# Side-chain changes in a nanobody against a Bola-like protein

The target is the Bola-like protein from Guillardia theta.

Target sequence: MEKKQITPGLIENKLTQALDATLVKAEDLSDGCGMKFSILIVSPRFDGMPLVERHRAVHAALEKETPDIHALTLKCLTPQQHQAATAS

Starting nanobody, numbered sequentially rather than by an antibody scheme: EVQLQASGGGLVQAGGSLRLSCAASGSPYKIFYMAWYRQSPGKERELVAKSEGGILTYADSVKGRFTISNDAAKNTVDLQMNSLKPEDTAVYYCNAIVYRYGDDATEYHNVWGQGTQVTVSS

Folding the sequences together gives this model.
């Protein structure tokens, strides 16, 4: 029986494809157990979206994984917001 | 922390009705998503009904017979099950995704209640 492990790479690939993301950084916060993640996602599709809609789009893209993720920290930015946050 | 308490299960004859209730307790979080799942012995857990952003979704096998509803004042989500069939026999689990805003990011937690047994006799 195949046992699927949720990995940062799986998350990054799914979100990049589903949301046309320009950047996805996922980190496993559960010591590789695939149960807790921190995700930064940057996508032009978020332009004009309220924060809650962005988060629903992320959860929808991960609908198969969501029941097995215990905790998730999301930061969803437009490219403009990301550029402003990283300017120094 | 949020805890979910499911109740309302039991034994009922085919054609009967049951109402399951899921109460949330613990630290205040906002509800992002609420759902009911069920699992029969030897089978994988399946989604029965969910409420997300006011949109209700049902498994095909329960459409027209089951209704999910919520009471924001009581912080509960209920599943009304009518016209019950023996194949509805399962352990039913309530599930919620809850959230709160942090400084730079939003924290989501996926919470499960303990199951409540529903048995439908023929």
């Amino acid at each position: 029986m195949e046992k699927k492990q949720i990995t940062p790479g799986l998350i990054e690939n799914k979100l990049t494809q589903a949301l046309d993301a320009t950047l996805v950084k996922a980190e496993d916060l559960s010591d590789g157990c695939g149960m807790k993640f921190s995700i930064l996602i940057v996508s032009p599709r978020f332009d004009g979206m309220p924060l809650v809609e962005r988060h629903r789009a992320v959860h929808a893209a991960l609908e198969k994984e969501t029941p097995d993720i215990h905790a998730l920290t999301l930061k969803c930015l437009t490219p403009q917001q990301h550029q402003a946050a990283t300017a120094s | 922390e949020v805890q979910l308490q499911a109740s309302g299960g039991g034994l009922v004859q085919a054609g009967g009705s049951l109402r399951l209730s899921c109460a949330a307790s613990g630290s205040p979080y906002k509800i992002f998503y609420m759902a009911w799942y069920r699992q029969s012995p030897g089978k994988e857990r399946e989604l029965v009904a969910k409420s997300e952003g006011g949109i209700l979704t049902y498994a095909d096998s329960v459409k027209g017979r089951f209704t999910i509803s919520n009471d924001a004042a009581k912080n509960t989500v209920d599943l009304q099950m009518n016209s019950l069939k023996p194949e509805d026999t399962a352990v039913y689990y309530c599930n919620a995704i809850v959230y709160r805003y942090g400084d730079d990011a939003t924290e989501y937690h996926n919470v499960w209640g303990q199951g409540t047994q529903v048995t439908v006799s023929s």

All structures and binding changes described here are computational predictions, not experimental observations.

## 1. D104W

The starting nanobody serves as the first template, the best design so far, from which each mutant is made and against which it is judged. D104W replaces a CDR3 aspartate that only grazes target K75.

The change is computed to be unfavorable and is dropped. W104 rests against target K75 and forms a backbone hydrogen bond with it, but the negative charge is gone. An acid may suit this lysine better than a large aromatic ring does, even when the ring makes more contact.

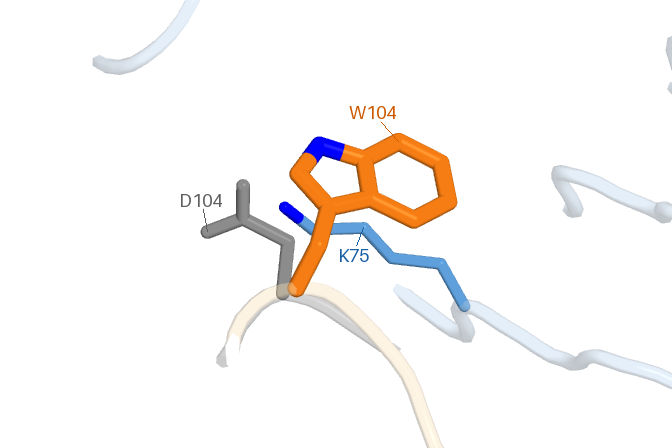
D104W beside target K75, with the old side chain in gray, the new one in orange and target residues in blue. Throughout, dashed lines are the polar contacts of just the one model drawn; the text goes by what most predictions agree on, which may be fewer bonds.

## 2. Y101R

Y101, also in CDR3, lies against L51 in a helical part of the target. This mutant substitutes arginine.

Predicted binding is about the same, and the template keeps its tyrosine. R101 only brushes target L51 and V52. Since loosening the hydrophobic contact costs nothing evident, it probably contributes little.

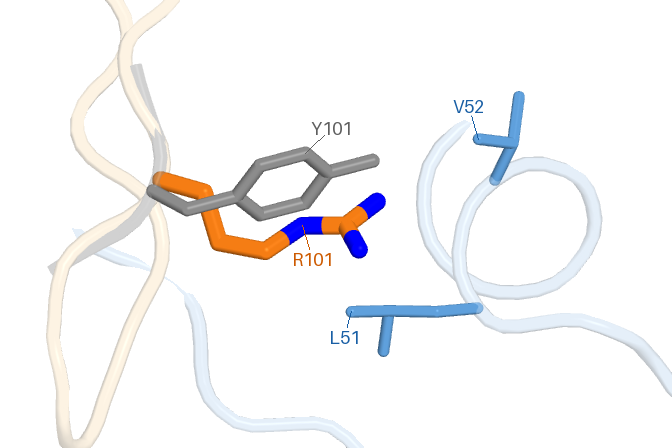
Y101R with target L51 and V52.

## 3. P28G + A105G

Two glycines enter together. P28 in CDR1 has no lasting contact with the target, while A105 in CDR3 lightly touches target strand residues T73, L74 and K75.

The mutant is predicted to bind better and becomes the template. G28 remains free of steady contacts and G105 touches the same three residues just as lightly, so contacts do not explain the gain. Glycine allows backbone angles that other residues resist, which might help either loop settle, but neither change can be credited alone.

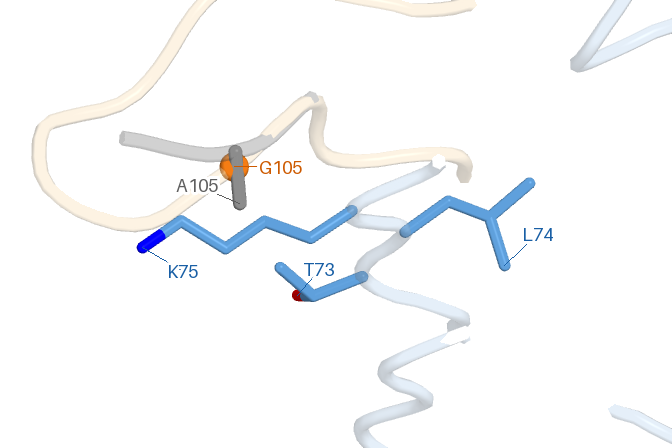
A105G with target T73, L74 and K75.

## 4. H109L

The CDR3 histidine at 109 makes glancing contact with target H70 and A71. H109L puts a nonpolar side chain there.

The change is computed to be neutral and is not retained. L109 sits more closely on target A71. The methyl group of an alanine offers little surface to bury, which may be why the closer fit earns nothing.

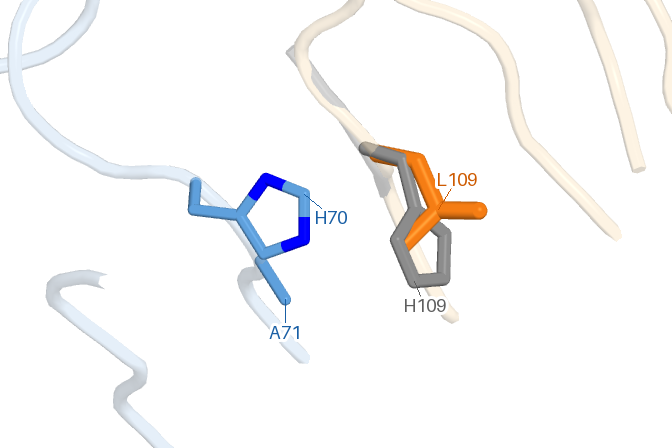
H109L with target H70 and A71.

## 5. K50Y + G53E

Both changes fall in CDR2, where K50 has a marginal contact with target E63 and G53 has one with target R56.

By the model, this mutant is less likely to bind, and the template stands. E53 forms a salt bridge with target R56, while Y50 makes no steady contact. Losing the positive charge near target E63 may outweigh the new bridge, especially as binder E52 already pairs with that arginine in the starting design. The loop might also prefer glycine at 53; the two effects are not separated.

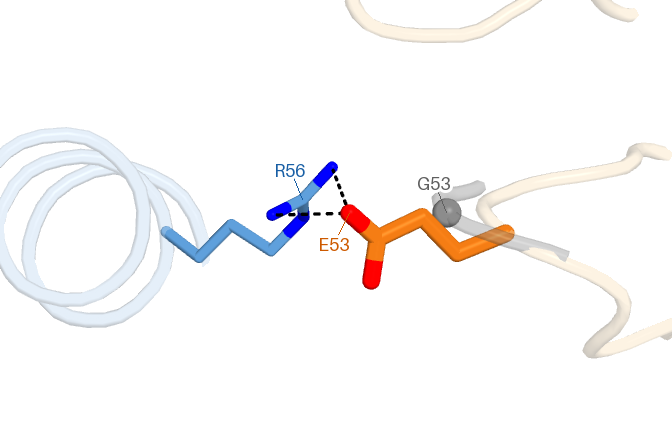
G53E with target R56.

## 6. G53W + T106H

Here tryptophan replaces G53, at the fringe of target R56, and histidine replaces T106. That CDR3 threonine presses against target H55 and makes a backbone-to-backbone hydrogen bond with target L74.

The pair is computed to be strongly unfavorable and is discarded. The model finds no reliable binding arrangement, so new contacts cannot be described. Both replacements add bulk close to the target helix, making crowding a plausible cause at either position.

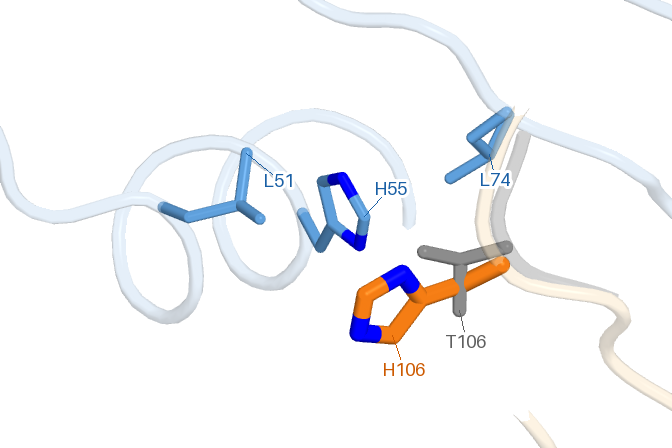
T106H with target L51, H55 and L74.

## 7. Y108F

Y108 in CDR3 spans two parts of the target, contacting helical H55 and H59 and strand residues L72 and L74. Its side chain hydrogen-bonds to target H55, and its backbone pairs with that of target L72. Y108F removes only the hydroxyl group.

This mutant is predicted to bind better and takes over as the template. F108 keeps all four packing partners and the backbone bond, and binder T106 now hydrogen-bonds to target H55. The ring appears to be what matters. A hydroxyl must shed water to enter a partly nonpolar site, and its hydrogen bond may not have repaid that cost.

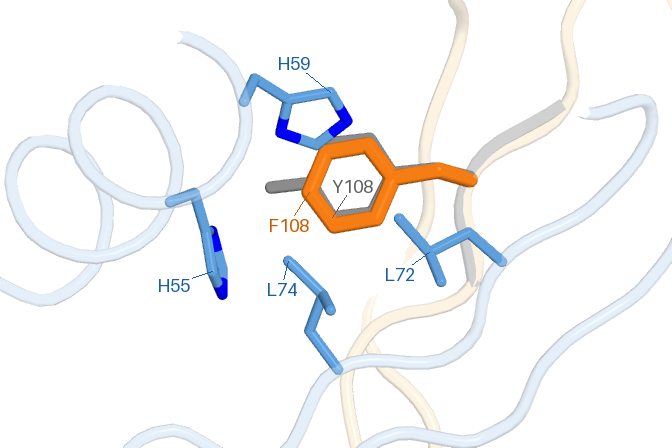
Y108F with target H55, H59, L72 and L74.

## 8. G105I + N110A

In CDR3, G105 skims target T73 and L74. N110 hydrogen-bonds to the backbone of target T66, P67 and I69, and also lies against target H70, with which it shares a backbone-to-backbone bond. They become isoleucine and alanine, respectively.

The model makes this mutant far less likely to bind, and neither change is kept. No dependable bound structure emerges. Alanine cannot supply the side-chain hydrogen bonds of an asparagine amide, and a branched isoleucine may not fit beside the target strand. Either could account for the loss.

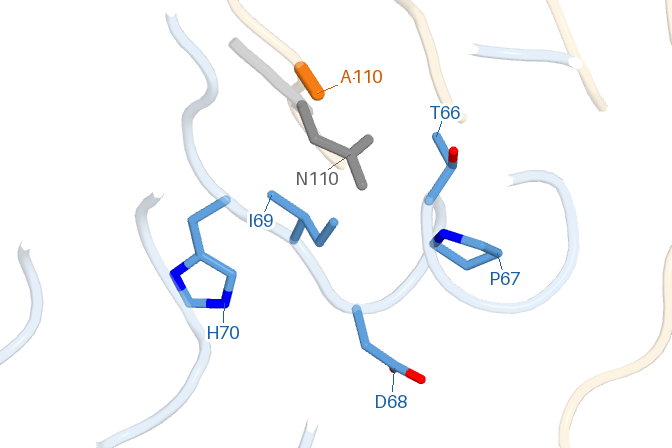
N110A with target T66, P67, D68, I69 and H70, the mutant being overlaid on the template's pose.

## 9. F108N

F108N puts a small polar amide in place of the ring that contacts target H55, H59, L72 and L74.

Binding is predicted to be much worse, so phenylalanine stays. N108 hydrogen-bonds to target H59 and keeps its packing on H59 and L72, along with the backbone bond to L72. It no longer packs against target H55 or L74, and binder F32 loses its backbone hydrogen bond to target R56. A new polar bond seems a poor exchange for a well-filled site.

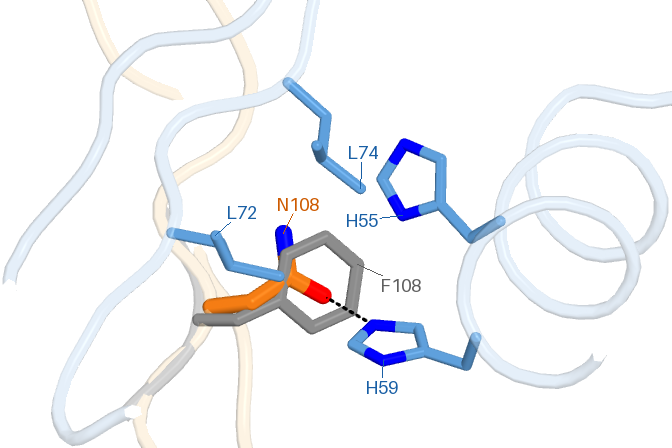
F108N with target H55, H59, L72 and L74.

## 10. Y33R

Y33 in CDR1 has no persistent contact with the target. This mutant replaces it with arginine.

The change is computed to be favorable and is carried into the template. R33 forms a salt bridge with target E63. In the framework, binder Y37 gains contact with target P67, and the bridge between binder R45 and target D68, present at the start but absent from the previous template, returns. The long, positively charged side chain probably turns an idle position into an anchor, helping the neighboring framework to seat.

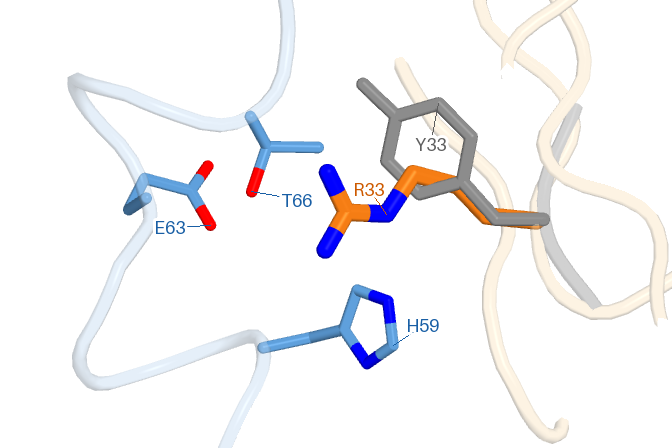
Y33R with target H59, E63 and T66.

## 11. Y29W

Y29, another CDR1 residue without a steady target partner, is enlarged to tryptophan.

The model finds binding about as likely as before, and the template is unchanged. W29 also lacks a partner, although binder H109 settles against target A71. A larger ring presumably offers little where there is no target surface to cover.

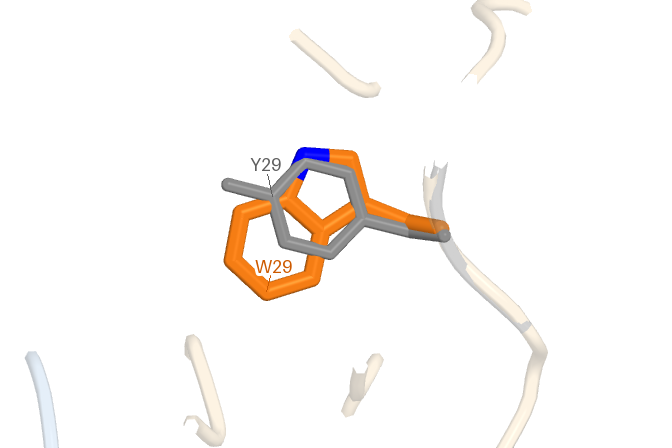
Y29W, with no target residue near enough to be drawn.

## 12. Y101R + D103P

This mutant combines arginine in place of Y101, which rests on target L51, with proline in place of D103, a CDR3 residue with no regular target contact.

Together the changes are computed to be neutral, and both are left behind. Neither new residue holds a contact, and binder T106 loses its hydrogen bond to target H55. As in mutant 2, the tyrosine seems dispensable, and the result suggests that this hydrogen bond is not essential either.

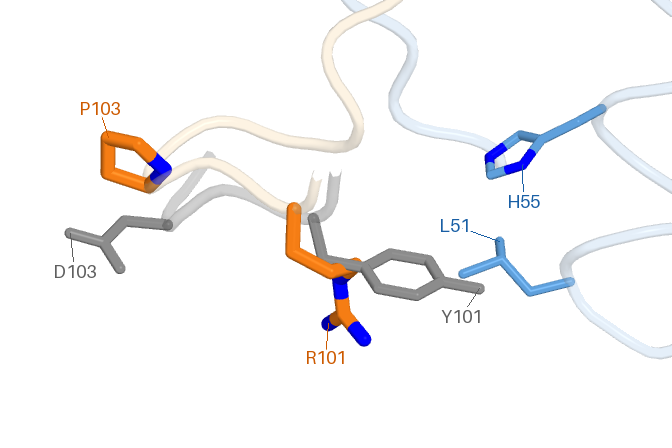
Y101R + D103P with target L51 and H55.

## 13. Y29W + D103P

The tryptophan in CDR1 is now paired with the proline in CDR3. Neither Y29 nor D103 engages the target consistently.

Predicted binding is essentially unchanged, and the template remains. W29 has no steady contact, P103 just reaches target K75, and binder H109 again meets target A71. Both positions appear tolerant, probably because they lie outside the main interface.

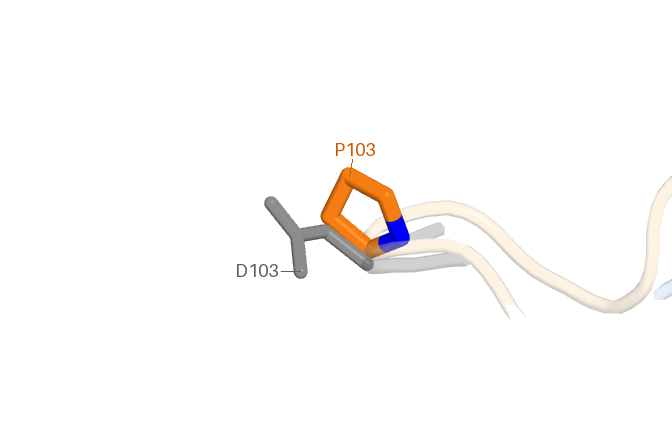
D103P, with no target residue near enough to be drawn.

## 14. E52Q + T106I

E52 in CDR2 lies against target R56 and forms a salt bridge with it. T106 packs against and hydrogen-bonds to target H55, while its backbone pairs with target L74. The changes remove the charge from the first and the hydroxyl from the second.

The mutant is predicted to bind far worse and is set aside. Q52 still contacts target R56, but without the bridge. I106 keeps the backbone bond and packs against target L51 and H55, but loses the hydrogen bond to H55. Because mutant 12 tolerates losing that bond, the missing charge or the added bulk is the likelier cause, though neither is tested alone.

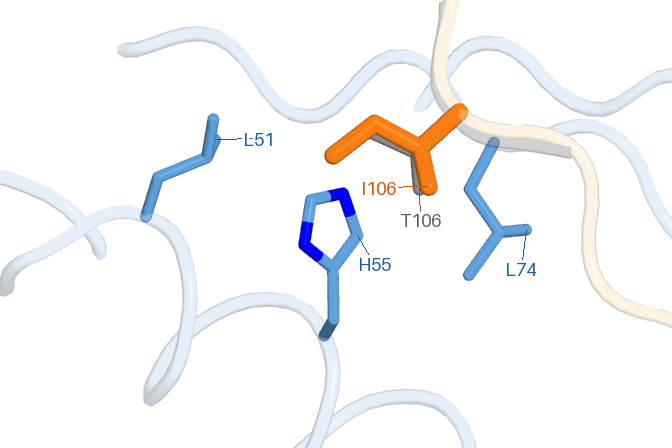
T106I with target L51, H55 and L74.

## 15. K30S

K30S shortens and neutralizes a CDR1 lysine that has no stable contact with the target.

The change is computed to make no appreciable difference and is not adopted. S30 likewise has no partner. Unlike the arginine at 33, a positive charge here appears to have no target acid to pair with.

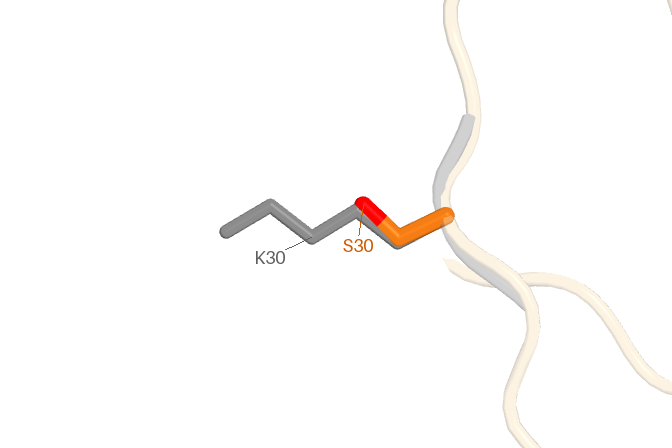
K30S, with no target residue near enough to be drawn.

## 16. F108L

F108L exchanges the ring lying among target H55, H59, L72 and L74 for a smaller, aliphatic side chain.

The change is computed to be highly unfavorable, and the template keeps F108. L108 preserves the backbone bond to target L72 but loses all four packing contacts, and binder I97 loses its contact with target T66. Hydrophobicity alone seems insufficient. Taken together, the four residues seen at 108 suggest that the site needs the reach and flat face of an aromatic ring.

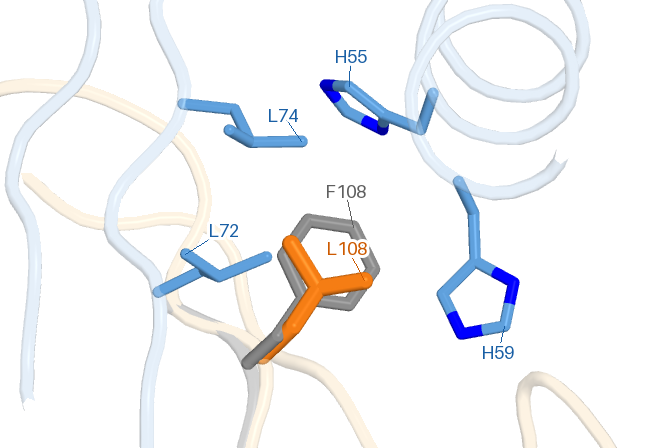
F108L with target H55, H59, L72 and L74.

## What the predictions favor

The best design is mutant 10, which carries P28G + Y33R + A105G + Y108F. It is predicted to bind far better than the starting nanobody, and its interface is modelled with confidence.

Final sequence: EVQLQASGGGLVQAGGSLRLSCAASGSGYKIFRMAWYRQSPGKERELVAKSEGGILTYADSVKGRFTISNDAAKNTVDLQMNSLKPEDTAVYYCNAIVYRYGDDGTEFHNVWGQGTQVTVSS

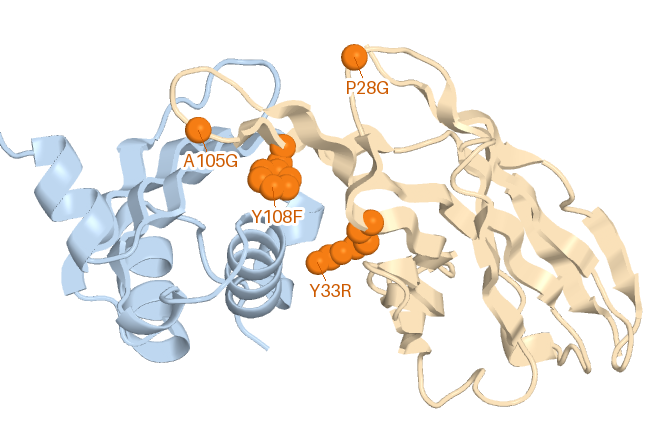
The final complex, with the target in pale blue, the binder in pale orange and side chains that differ from the start as orange spheres.

The predictions favor a CDR3 that runs along the target strand, with backbone hydrogen bonds from binder 106, 108 and 110 to target L74, L72 and H70. Position 108 needs an aromatic ring among the target's histidines and leucines, preferably phenylalanine. Small residues at 105 and 106 and asparagine at 110 are the safer choices, although the evidence comes from paired changes.

Around this core, the favored design matches charges: binder R33 and K50 with target E63, E52 with target R56, R45 with target D68, and D104 with target K75. Binder F32 covers target H55, R56 and H59, Y37 and W112 rest on target P67, and I97 meets target T66. The changes tried at binder 29, 30, 101, 103 and 109 make little predicted difference.

The model argues against leucine or asparagine at 108 and tryptophan at 104. Less certainly, it argues against bulk at 53, 105 or 106 and against removing the charges at 50 and 52 or the amide at 110. An added contact is not enough when it comes at the expense of charge pairing or a well-fitted ring.